How can a binder grip a surface where charged lysines and an aspartate lie beside tyrosine rings and small nonpolar side chains? Covering nonpolar groups is generally favorable, but taking water away from a charge is costly. This site on the transmembrane secretion effector from Bacillaceae poses that problem for a nanobody.

Target sequence: MTQALDVFIEYKIHEKYVKPYEESMKKIKERVQEVGASDFEWYEAADQPNLYVEMFKVKDYAAYEKIKSLRQDESESLTKDFAAYVAGGSSKVHCWAFKRKMI

Starting nanobody: EVKLVESGGGLVQPGGSLRLSCAASGFISGLNLMGWYRQTPGKQRDLVADIFESGTTVYGDSVKGRFTISRDNTKNTVYLQMNSLKPEDTAVYYCAAFRPGRAADTYWGQGTQVTVSS

Here is the predicted structure of the unmutated complex.
């Protein structure tokens, strides 16, 4: 049985790279949508400087794994720049996929 | 495992120019960010300029419009063209390189002195 998933990606951006990071977000959104993301939303934390969250839906776990791999593939030019913006590098890009529960 | 060698520092009059070079050698795969930082005694190292493998650049506010960073990936070398130099640009200039993989690495050169004085 295949269930849609809510994906969260969380990271902090070096203060000096916030501007180029934010300028790159349109391309990042387009790239993840090409491999299965929908309903893309982008947030800056209200109470922690330079903490960002991306949220979107994927149709199944395989799509999530593809996107997670894409975000960790340092050989892609867009991903290389992104990892260099992140405080602590790729290891500090936290990815989670959740099954929606009903109350 | 990565060696960074700076050159091009020296004494120059106000209004003058210098060109710094930094050559990277050793295990250089994945060094996608290189740049220049500067330090005066008693202060932290400040960003002068960064250049990403993509060609994206970031400059410190006090050097925008006067300094230009460039990169020759075939020589694994980064350059800093410093124009319209001011006494406040006097510092030790350090080359830096960063590999942002799973185990992020930062490498520093030993620094080159730039002195702007009449």
């Amino acid at each position: 049985m295949t269930q849609a998933l809510d994906v969260f990606i969380e990271y902090k951006i070096h203060e000096k790279y916030v501007k180029p990071y934010e300028e790159s977000m349109k391309k990042i959104k387009e790239r993840v949508q090409e491999v299965g993301a929908s309903d893309f939303e982008w947030y800056e934390a209200a109470d922690q400087p330079n903490l960002y969250v991306e949220m979107f839906k994927v149709k199944d776990y395989a799509a999530y794994e593809k996107i997670k791999s894409l975000r960790q593939d340092e050989s892609e030019s867009l991903t290389k720049d992104f990892a260099a913006y992140v405080a602590g590098g790729s290891s500090k890009v936290h990815c989670w996929a959740f099954k929606r529960k009903m109350i | 495992e990565v060696k960074l060698v700076e050159s091009g520092g020296g004494l120059v009059q106000p209004g003058g120019s210098l060109r710094l070079s930094c050559a990277a050698s050793g295990f250089i795969s994945g060094l996608n960010l290189m740049g220049w930082y500067r330090q005066t005694p008693g202060k932290q190292r400040d960003l002068v300029a960064d250049i990403f493998e993509s060609g994206t650049t970031v400059y410190g506010d006090s050097v925008k419009g006067r300094f230009t960073i460039s990169r020759d990936n075939t020589k694994n070398t980064v350059y800093l063209q410093m124009n319209s130099l001011k006494p406040e640009d006097t510092a030790v200039y350090y080359c830096a390189a960063f590999r942002p993989g799973r185990a992020a690495d930062t490498y520093w050169g030993q620094g080159t002195q730039v002195t702007v004085s009449s």

All structures and binding effects here are computed, and none is measured. Numbering is sequential along each chain, not by an antibody scheme. Residues belong to the nanobody unless marked as the target's.

## Mutant 1: R102Q

Is binding better after R102Q in the CDR3 loop?

Prediction: Better, yes. The starting nanobody cannot be placed reliably on the target, whereas this mutant can, with Q102 grazing target E74 and S91. Such light contact explains little, though shedding a positive charge may help near the target's lysines. R102Q is kept.

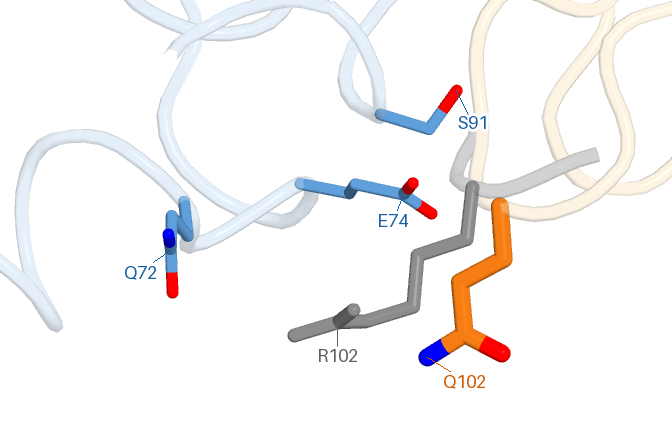
R102Q near target Q72, E74 and S91, with the old side chain gray, the new one orange and target residues blue. Throughout, dashed lines are the polar contacts of just the one model drawn; the text goes by what most predictions agree on, which may be fewer bonds.

## Mutant 2: N32G/A104G

Is N32G/A104G going to bind worse than the best design so far?

Prediction: Yes, far worse. N32 in CDR1 rests against target K80 and hydrogen-bonds to its backbone, while A104 in CDR3 skims target G88 and G89. With both glycines, no dependable binding arrangement emerges. Lost contact or looser loops could be responsible, and neither substitution is kept.

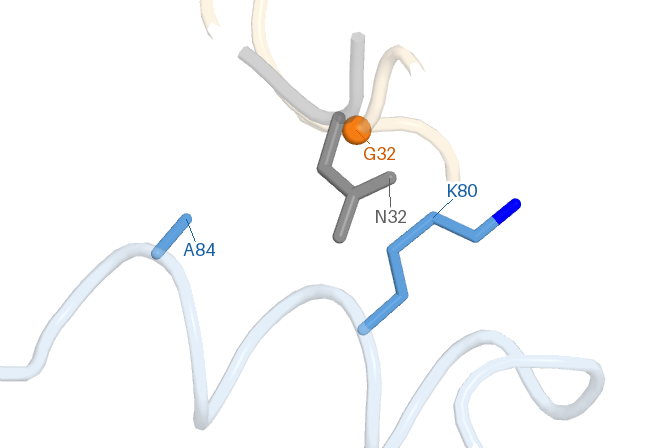
N32G beside target K80 and A84.

## Mutant 3: T56V/A103G

Is it true that T56V/A103G binds more poorly than the best design so far?

Prediction: No, it binds more strongly. Position 56 in CDR2 brushes target P20, D81 and Y85 before and after, and position 103 in CDR3 has no lasting contact either way. P100 loses a hydrogen bond from its backbone to target S90. The contacts leave the gain unexplained. Both substitutions carry forward.

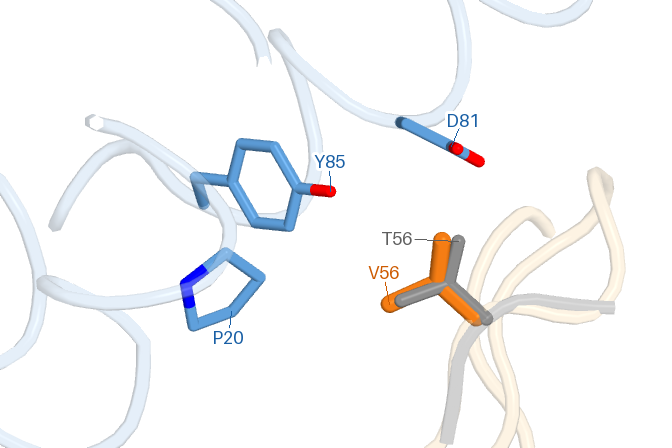
T56V with target P20, D81 and Y85.

## Mutant 4: F98R

With F98R in CDR3, is the complex more or less stable?

Prediction: Much less stable. F98 lies against target A84, whereas arginine only grazes target Y17. L47 and V58 gain packing on target K16 and P20, respectively, but D50 loses its salt bridge to target K16, E53 its packing on target K80, and S54 its backbone hydrogen bond to target D81. A charge probably suits this nonpolar spot poorly. F98 stays.

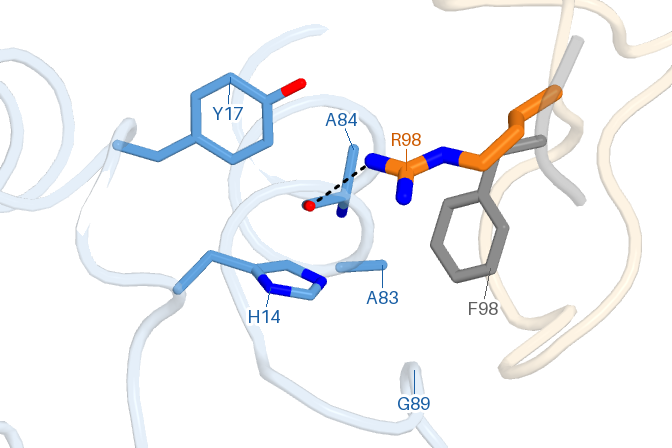
F98R among target H14, Y17, A83, A84 and G89.

## Mutant 5: N32Q/F52Y

What is the expected effect of N32Q/F52Y on binding?

Prediction: Greatly diminished binding. Beforehand, N32 bonds to the backbone of target K80, and F52 in CDR2 nestles among target Y17, D81, A84 and Y85. The mutant has no convincing placement. Either the longer amide or the added hydroxyl might crowd the site, and both are dropped.

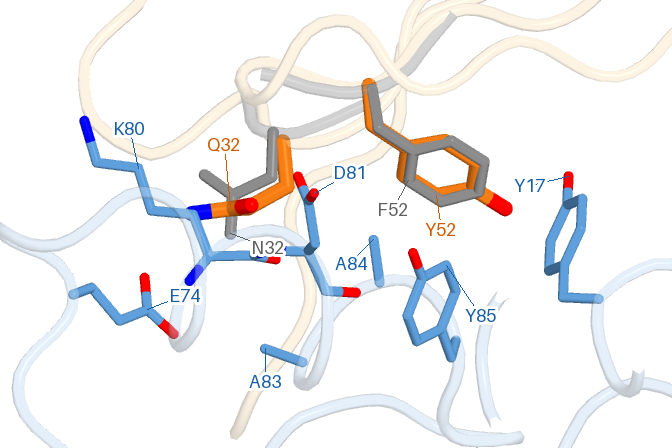
N32Q/F52Y overlaid on the earlier design's pose, with target Y17, E74, K80, D81, A83, A84 and Y85.

## Mutant 6: F52K/P100G

Is binding better after F52K/P100G?

Prediction: No, it is far worse. The mutant, which cannot be positioned reliably, gives up both the F52 ring and P100, a CDR3 residue that covers target A83 and A84 and shares a backbone hydrogen bond with target S90. Lost nonpolar packing and loop stiffness are plausible causes. Neither substitution is kept.

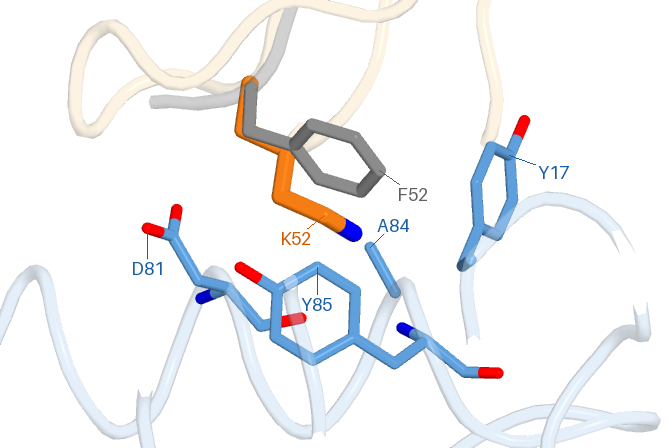
F52K overlaid on the earlier design's pose, with target Y17, D81, A84 and Y85.

## Mutant 7: L33V/A104D

Is L33V/A104D going to bind worse?

Prediction: No, better. In CDR1, L33 presses on target Y17, while the smaller valine only brushes target Y17 and A84. Position 104 loses its faint contact with target G88 and G89. Also gone are E53's packing on target K80 and the backbone hydrogen bonds from S54 to target D81 and from P100 to target S90. These losses do not explain the gain, but the pair carries forward.

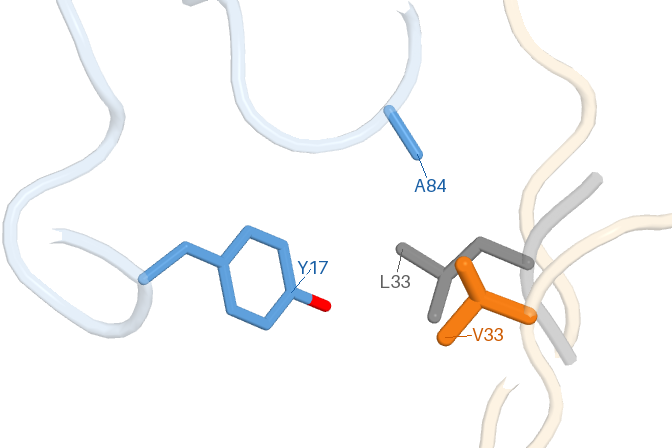
L33V beside target Y17 and A84.

## Mutant 8: N32V

Does N32V bind more poorly than the best design so far?

Prediction: No, it binds more strongly. Valine gives up the hydrogen bond to the backbone of target K80 but still leans on that residue. A compact nonpolar group may suit lysine's hydrocarbon stem, something neither glycine nor glutamine offers in the earlier paired substitutions. N32V is kept.

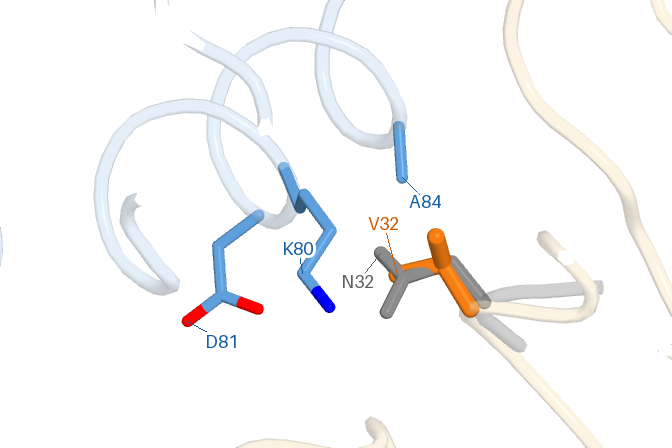
N32V with target K80, D81 and A84.

## Mutant 9: L31I

With L31I in CDR1, is the complex more or less stable?

Prediction: About equally stable. Neither side chain makes sustained contact with the target, so exchanging these isomers probably matters little. L31 stays.

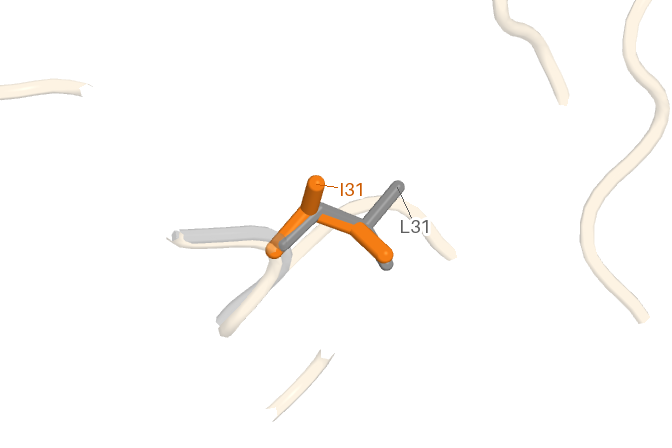
L31I, with no target residue near enough to draw.

## Mutant 10: S54Y

What is the expected effect of S54Y in CDR2?

Prediction: Greatly diminished binding. Serine hydrogen-bonds to target D81. Tyrosine instead lies against target S77 and K80, and E53 gains packing on that lysine. The added contact apparently cannot replace a small hydroxyl paired with a carboxylate. S54 stays.

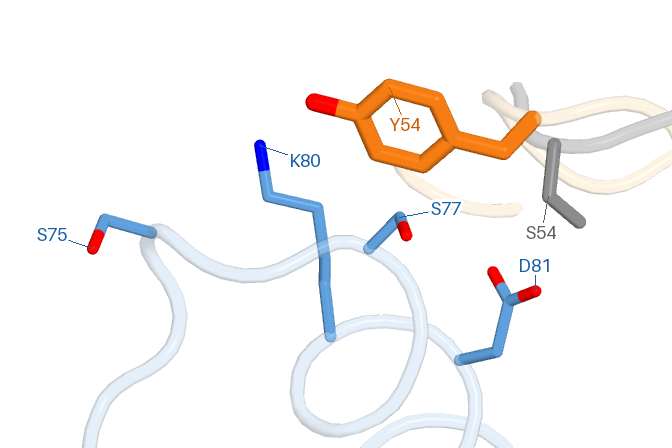
S54Y with target S75, S77, K80 and D81.

## Mutant 11: F52H

Is binding better after F52H?

Prediction: No, it is far worse. Histidine still meets target D81 and Y85, adding a hydrogen bond to the aspartate, but loses packing on target Y17 and A84. V58 also comes off target P20. The site seems to prefer a fully nonpolar ring, consistent with the mutants containing F52Y and F52K. F52 stays.

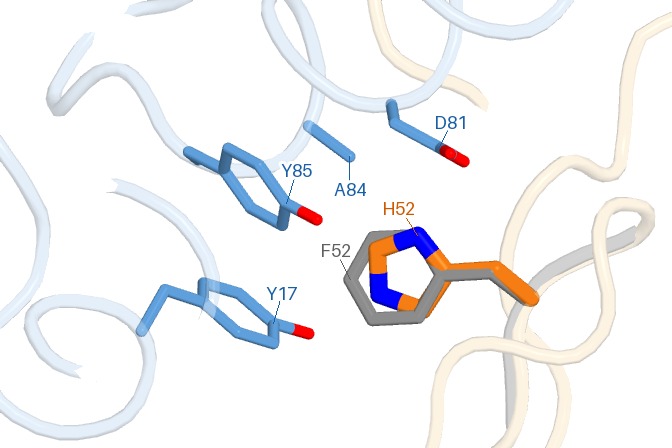
F52H among target Y17, D81, A84 and Y85.

## Mutant 12: E53L

Is the CDR2 mutant E53L going to bind worse?

Prediction: Yes, worse. Glutamate forms a salt bridge with target K80, while leucine finds no steady partner. A new hydrogen bond between D104 and the backbone of target G88 apparently fails to offset the lost charge pair. E53 stays.

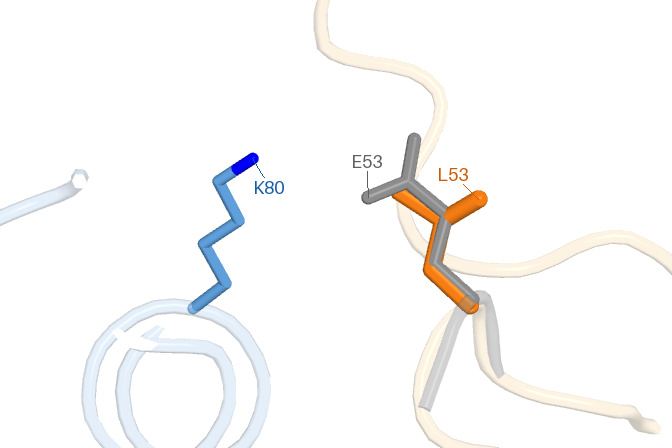
E53L beside target K80.

## Mutant 13: D50W

Is it true that D50W in CDR2 weakens binding?

Prediction: Yes, greatly. D50 forms a salt bridge with target K16 and both hydrogen-bonds to and rests against target Y17. With tryptophan, no trustworthy complex emerges, probably because it removes the charge and adds considerable bulk. D50 stays.

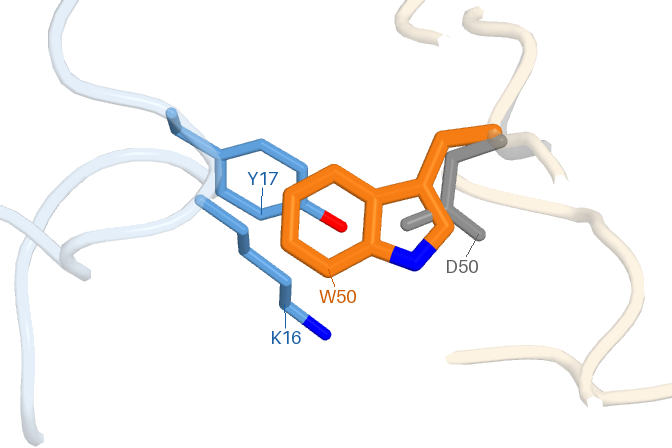
D50W overlaid on the earlier design's pose, with target K16 and Y17.

## Mutant 14: D104N

With D104N, is the complex more or less stable?

Prediction: About equally stable. Aspartate has no persistent partner, and asparagine merely skims target G88 and G89, suggesting that the negative charge is dispensable. D104 stays.

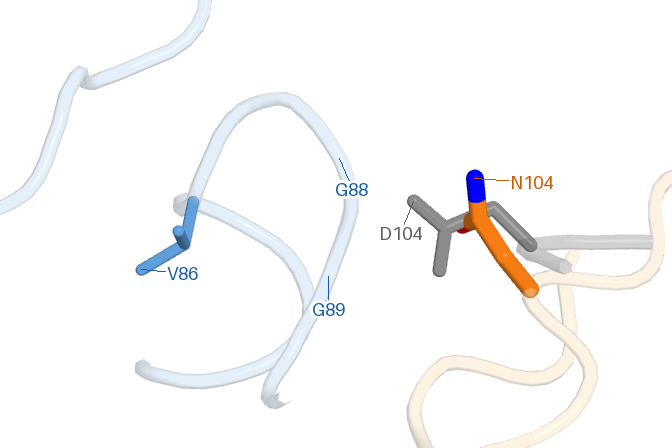
D104N near target V86, G88 and G89.

## Mutant 15: V56T

What is the expected effect of V56T?

Prediction: Diminished binding. Both side chains lightly touch target P20, D81 and Y85, but with threonine, V58 no longer rests on target P20. This reversal isolates one substitution from mutant 3 and supports a contribution from valine, perhaps because a methyl suits the nearby rings better than a hydroxyl. V56 stays.

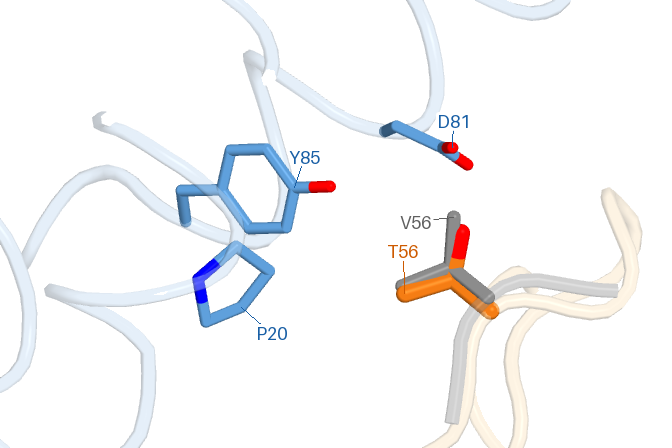
V56T with target P20, D81 and Y85.

## Mutant 16: S54R/G101A

Is binding better after S54R/G101A?

Prediction: No, it is far worse. Arginine lies along target S77 and D81 without serine's hydrogen bond to that aspartate. In CDR3, position 101 shifts its faint contacts from target G88 and G89 to target E74 and S90. The lost bond echoes S54Y, though either substitution could contribute. Neither is kept.

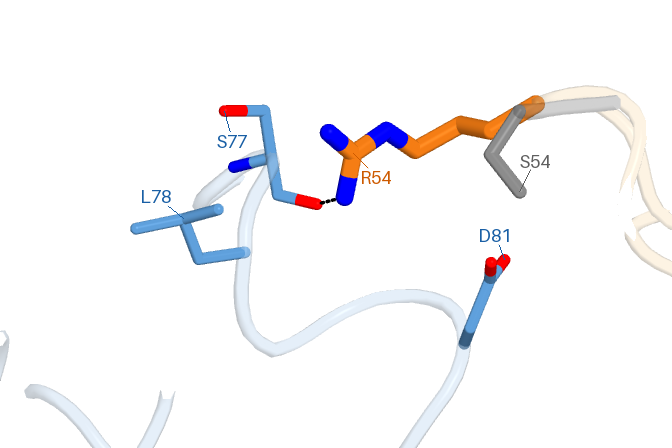
S54R with target S77, L78 and D81.

## What this target wants

The best design overall is mutant 8, carrying N32V/L33V/T56V/R102Q/A103G/A104D. It is predicted to bind far better than the start, with moderate confidence in the modelled interface.

Final sequence: EVKLVESGGGLVQPGGSLRLSCAASGFISGLVVMGWYRQTPGKQRDLVADIFESGVTVYGDSVKGRFTISRDNTKNTVYLQMNSLKPEDTAVYYCAAFRPGQGDDTYWGQGTQVTVSS

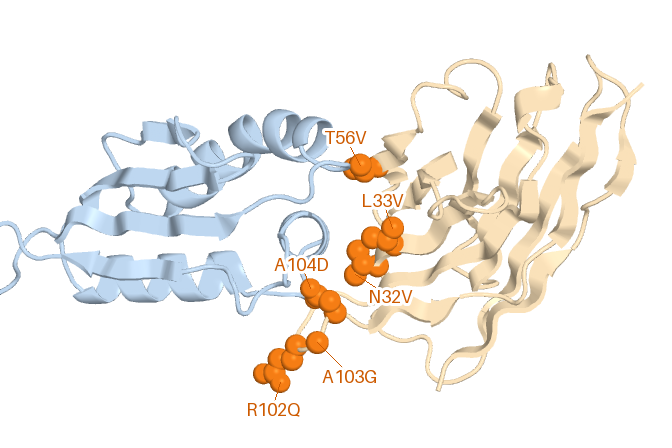
The final complex, with the target pale blue, the nanobody pale orange and side chains that differ from the start as orange spheres.

The predictions favor a nonpolar center: F52 among target Y17, D81, A84 and Y85, F98 and P100 over target A84, and V58 on target Y17 and P20. They also favor valine at 32, against target K80, and at 56.

Around that center, they favor a partner for each target charge: acidic D50 for target K16, acidic E53 for target K80, and the small hydroxyl of S54 for target D81. Framework residues Y37 and L47 also meet target K16, though they, like V58, go untested. Positions 31 and 104 tolerate the conservative substitutions tried.

The predictions argue against polar or charged replacements for F52 and F98, bulky side chains at 50 and 54, and removing the acids that face the target's lysines.